Q: A methionine sits between two arginines on one helix face of the target, an Acb2/Tad1 hairpin domain-containing protein. How does a 91-residue minibinder meet that surface?

Target: MDNQHRQIKGYRELNQEEIDLMNEIKAKGEEMRDLIDRVRALAEQAPAEPDAREADHPMYWVRYADGSFRSGLMYLTRAVARPTSF

Starting binder: SKVEEILEEISEESEETLYENFDELLEELAELSLDEVLEILQVLLINYPDVGVKLYDYIINKLIEENDDEAIEKVNEVFDEAYDYEVEQVQ

In silico complex, binder last:
């Protein structure tokens, strides 16, 4: 039981509306991951263009979208939970 | 180890200070392997999430420009584990 690297993270008691939103955010996040995976599969089928820039290949945008959704999901969850940590 | 030193320094500062001094944190991480950086990232995502997400975005953007899918997958696994932990603590 080694929690020395953990900071105190305050969890306030959520009301029912906030709990419902947290659950919905989690569900939508899972749906978004599935959508991203579908787009990734399509992007993997795209042929490489000989003169194309790296950013012209659809996988570039899928990777960026995936990262952006992940960070956005964390922020959205925090907006509801409003932890009291520093 | 270097990781332990950085984690101890992080634990002594507020999240606001770490966020404001983010470039100094990046300088300390520049000497580490990806696995070492990910250990720190996990701690930050759990305990200092504003700093943690900022570091995640920085790392992912770099790895995308490097076209390193394997590393991106490792970073996203760490992110997903931290996110799931966060959601479970609230429920």
């Amino acid at each position: 039981m080694d929690n020395q690297h953990r900071q105190i993270k305050g969890y306030r008691e959520l009301n029912q509306e906030e709990i419902d939103l947290m659950n919905e955010i989690k569900a939508k996040g899972e749906e978004m991951r599935d959508l991203i995976d579908r787009v990734r599969a399509l992007a993997e089928q795209a042929p490489a263009e000989p003169d194309a820039r790296e950013a012209d290949h659809p996988m570039y945008w899928v990777r960026y979208a995936d990262g952006s959704f992940r960070s956005g999901l964390m922020y959205l969850t925090r907006a509801v939970a409003r932890p009291t940590s520093f | 180890s270097k990781v332990e030193e950085i984690l101890e320094e992080i634990s002594e500062e507020s999240e606001e200070t770490l966020y404001e001094n983010f470039d100094e944190l990046l300088e300390e991480l520049a000497e580490l392997s990806l696995d070492e950086v990910l250990e720190i990232l996990q701690v930050l995502l759990i305990n200092y999430p504003d700093v943690g997400v900022k570091l995640y975005d920085y790392i992912i953007n770099k790895l995308i420009e490097e076209n390193d899918d394997e590393a991106i997958e490792k970073v996203n696994e760490v992110f997903d584990e931290a996110y799931d932990y966060e959601v479970e603590q609230v429920q």

A: Mainly through its fourth and fifth helices. Binder Val53, Phe79 and Tyr83 surround that methionine, Met74, while aspartates pair with the target's Arg70 and Arg78. These structures and all binding effects, however plausible, are computed rather than measured.

Q: What happens with D50A and E86I in the binder?

A: Asp50 forms a salt bridge with target Arg78, and Glu86 grazes target Tyr11. With both edits, predicted binding is stronger, so this becomes the template, the design that later edits build on. Ala50 meets target Phe86, Ile86 lies against target Tyr11 and Met74, and binder Glu15 takes over the salt bridge. Added nonpolar contact probably helps, though neither edit is isolated.

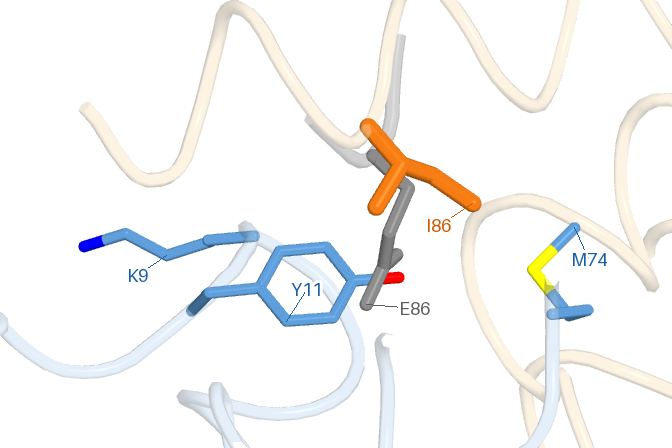
E86I beside target Lys9, Tyr11 and Met74, with the old side chain gray, the new orange and the target's residues blue. These views use one predicted model apiece and draw its polar contacts as dashes; the text goes by what most predictions agree on, which may be fewer bonds.

Q: And F79H with D80Y?

A: Phe79 rests on target Arg70 and Met74, while Asp80 pairs with target Arg33 and Arg70. Predicted affinity decreases. His79 keeps both neighbors and hydrogen-bonds to Arg70's backbone, but Tyr80 merely leans on Arg33. Lost salt bridges or the more polar ring could be responsible.

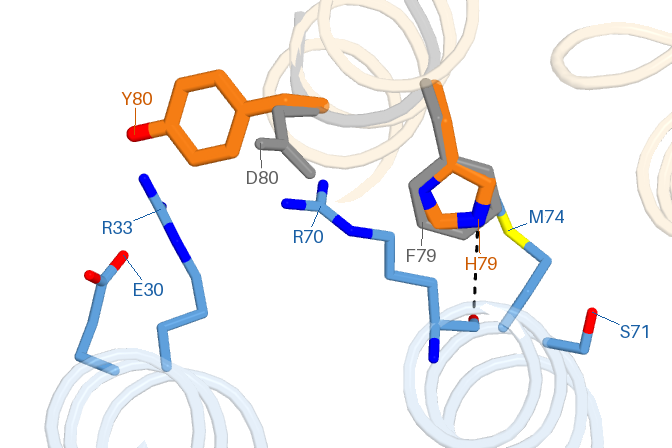
F79H and D80Y near target Arg33, Arg70 and Met74.

Q: What about N67Y?

A: Asn67, in a loop, hydrogen-bonds to target Arg63. The edit is predicted to be harmless but no improvement, so the template stays. Tyr67 touches target Glu54 instead, perhaps an even trade.

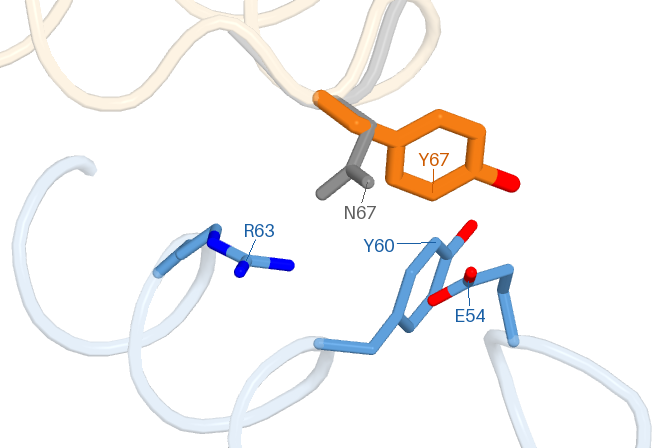
N67Y with target Glu54, Tyr60 and Arg63.

Q: How do N47Y and Y56W fare?

A: Asn47 brushes target Gln7 and Ile8, and Tyr56 covers target Gly67 and Arg70. This variant is predicted to bind more weakly. Tyr47 settles against Ile8, while Trp56 adds target Ser71 to its neighbors. These contacts don't explain the loss.

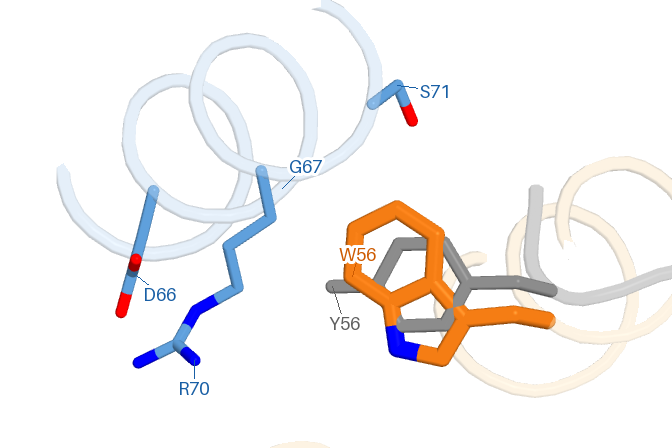
Y56W beside target Gly67, Arg70 and Ser71.

Q: What does E16T do?

A: Glu16 only skims target Phe86. Predicted affinity is essentially unchanged. Thr16 has no lasting contact, suggesting that the glutamate contributes little in this template.

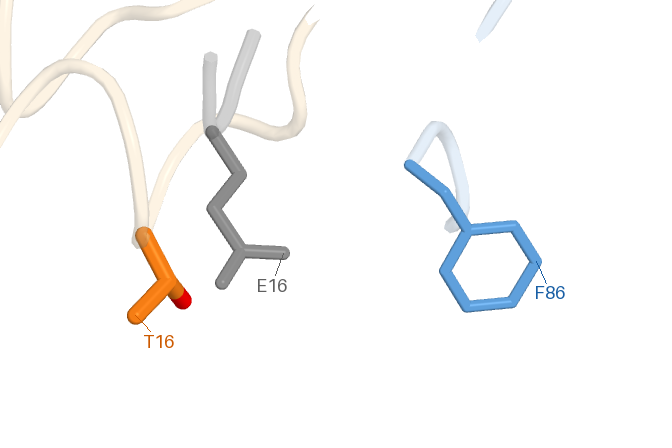
E16T near target Phe86.

Q: And N76Y?

A: Asn76 sits against target Arg70. The edit is expected to reduce affinity. Tyr76 touches target Asp66, Gly67 and Arg70 and hydrogen-bonds to the backbone at Arg63 and Gly67, so the contacts alone give no reason for the decline.

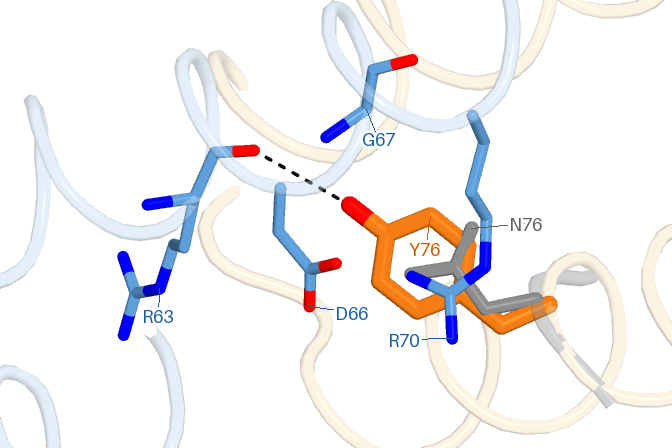
N76Y with target Arg63, Asp66, Gly67 and Arg70.

Q: What comes of D57H?

A: Asp57 hydrogen-bonds to target Ser71. Predicted binding is weaker. His57 keeps that bond, but binder Val53 loses contact with Ser71, so the ring may crowd a close fit.

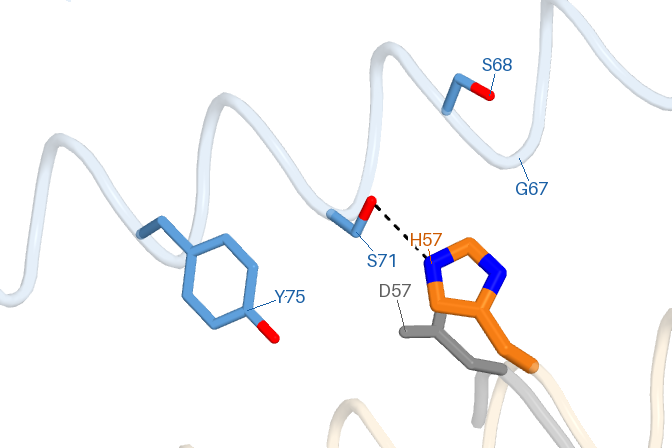
D57H beside target Ser71 and Tyr75.

Q: How about P49T?

A: Pro49, on the fourth helix, makes only glancing contact with target Tyr11 and Arg78. Predicted binding stays about the same. Thr49 reaches target Met74 and Arg78, apparently to little effect.

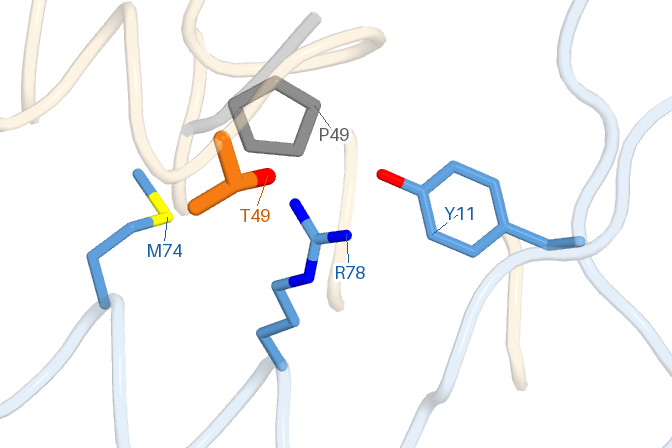
P49T with target Tyr11, Met74 and Arg78.

Q: And V87Y?

A: Val87 leans on target Lys26. Affinity is expected to hold roughly steady. On the target, Tyr87 contacts Met22, Lys26 and Thr77, hydrogen-bonding to Thr77 and the Met22 backbone. Binder Tyr83 loses its packing against Thr77, which may cancel the gain.

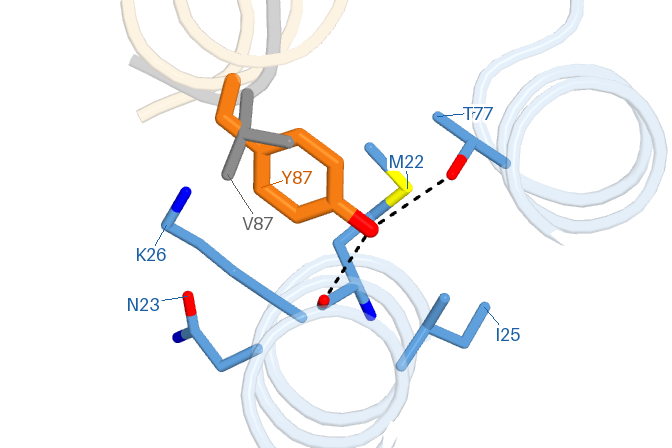
V87Y near target Met22, Lys26 and Thr77.

Q: What happens with V90Y?

A: Val90 sits among target Tyr11, Leu14 and Met22. Predicted affinity increases, and the edit joins the template. Tyr90 keeps those neighbors and adds target Ile8 and Ala81, probably filling this nonpolar patch more completely. Binder Leu7 and Val43 also gain contact with target His5.

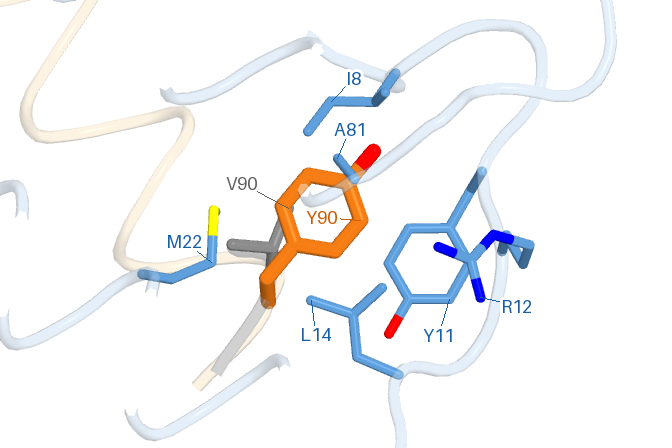
V90Y among target Ile8, Tyr11, Leu14, Met22 and Ala81.

Q: What about V53Y with Y56E?

A: Val53 nestles against target Ser71, Met74 and Tyr75, and Tyr56 against target Gly67 and Arg70. Predicted binding is far weaker. Tyr53 keeps only Met74 and Tyr75, Glu56 just grazes Ser71, and binder Asp57 and Glu65 lose hydrogen bonds to the target. Extra bulk at 53, the missing ring at 56, or both may unseat the helix.

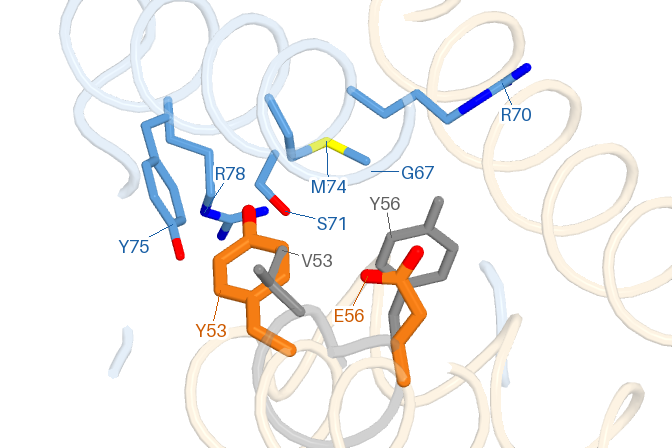
V53Y and Y56E with target Gly67, Arg70, Ser71, Met74 and Tyr75.

Q: And P49Q?

A: In the current template, Pro49 rests on target Arg78. The variant is predicted to bind far more tightly and becomes the template. Gln49 lies along target Met74 and hydrogen-bonds to Arg78, plausibly using reach that threonine lacks. Elsewhere, binder Glu16 and Tyr19 meet target Phe86, and binder Asn47 bonds to the backbone of target Gln4.

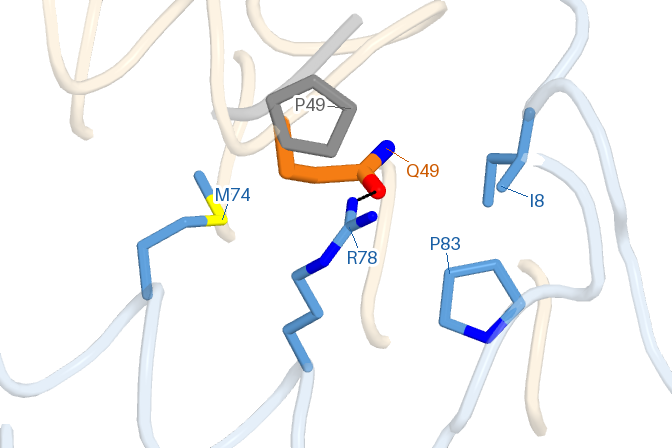
P49Q beside target Met74 and Arg78.

Q: How does the trial of A50Q and D80N go?

A: Ala50 touches target Phe86, and Asp80 forms salt bridges with target Arg33 and Arg70. The pair is predicted to be harmful. Gln50 only brushes target Tyr75 and Arg78, binder Glu15, Glu16 and Tyr19 lose Phe86, and Asn80 holds its arginines by hydrogen bonds alone. Either lost packing or lost charge could account for it.

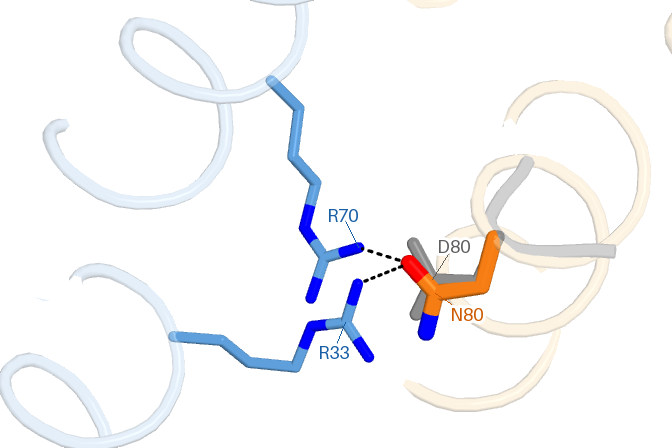
D80N with target Arg33 and Arg70.

Q: What of I46Y with V87T?

A: Ile46 contacts target Arg6, and Val87 target Met22 and Lys26. Together the edits are expected to reduce affinity. Tyr46 adds target His5, but Thr87 loses Met22, and binder Asn47 loses hydrogen bonds to the target backbone at Gln7 and Lys9. Either loss might matter.

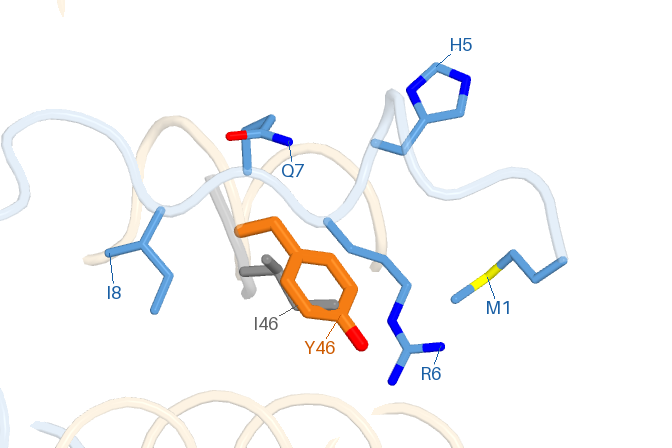
I46Y near target His5, Arg6 and Gln7.

Q: And Q49E?

A: Gln49 touches target Met74 and hydrogen-bonds to target Arg78. Predicted affinity decreases, although Glu49 keeps Met74 and forms a salt bridge with Arg78. Burying a charge may cost more than it returns, particularly with binder Glu15 already pairing with that arginine.

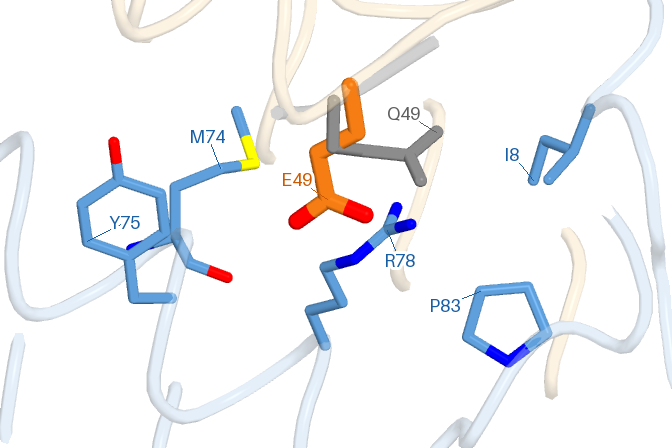
Q49E beside target Met74 and Arg78.

Q: What does F79D do?

A: Phe79 lies across target Arg70 and Met74. The result is weaker predicted binding. Asp79 gains a salt bridge with Arg70 but gives up the ring's packing, which is probably worth more here.

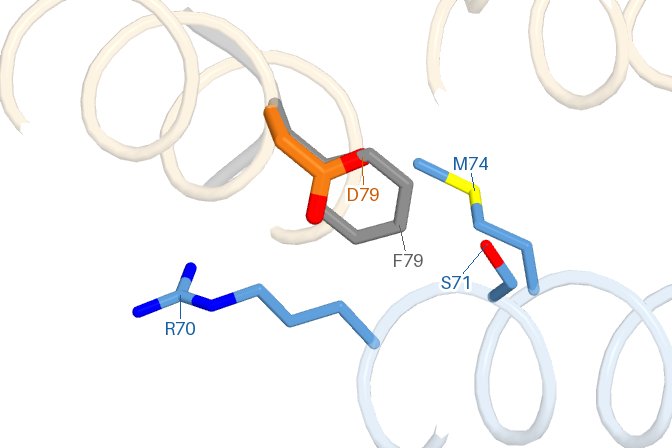
F79D with target Arg70, Ser71 and Met74.

Q: How about E8N?

A: Glu8, on the first helix, has no persistent contact with the target. The edit is predicted to be neutral. Asn8 has none either, which likely explains why.

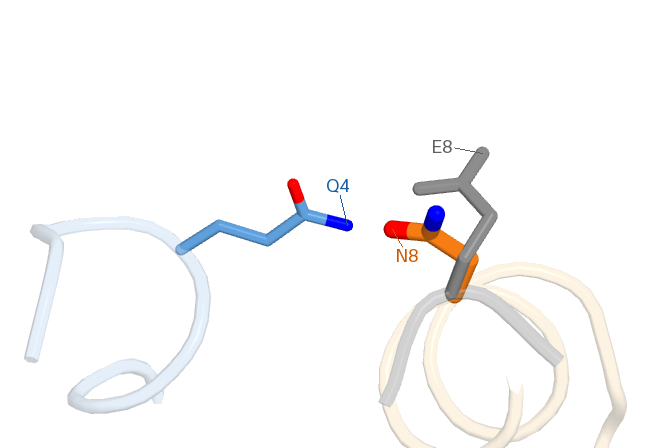
E8N near target Gln4.

Q: Which design ranks highest overall?

A: The template carrying P49Q, D50A, E86I and V90Y. It is predicted to bind far more tightly than the start, with a confidently modelled interface.

Its sequence: SKVEEILEEISEESEETLYENFDELLEELAELSLDEVLEILQVLLINYQAVGVKLYDYIINKLIEENDDEAIEKVNEVFDEAYDYIVEQYQ

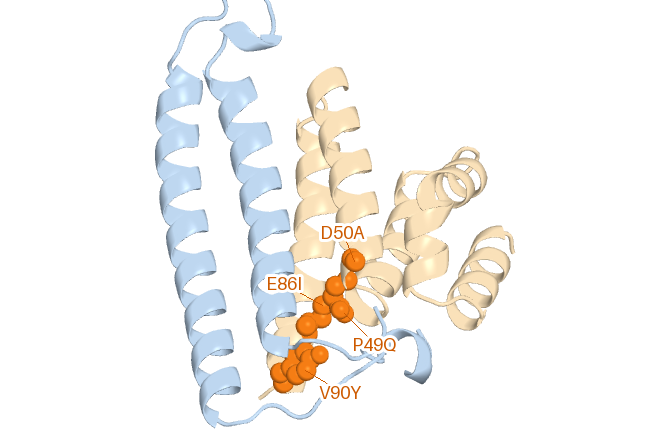
The final complex, with the target pale blue, the binder pale orange and side chains that differ from the start as orange spheres.

Q: So what does this target want from a binder?

A: The predictions favor nonpolar cover around target Met74, supplied by binder Val53, Phe79, Tyr83 and Ile86. The clearest single preferences are a long, neutral hydrogen-bonding side chain at binder 49, reaching target Arg78, and a tyrosine at 90, facing target Tyr11, Leu14 and Met22. They also favor keeping the binder's compact Asp57 and Asn76. Paired edits suggest, less firmly, a small Ala50 beside target Phe86, Tyr56 over target Gly67, and an acidic Asp80 between target Arg33 and Arg70.

They disfavor acids at binder 49 and 79, even though salt bridges form, as well as the rings tried at 57, 76 and possibly 53. Extra contacts alone do not ensure stronger predicted binding.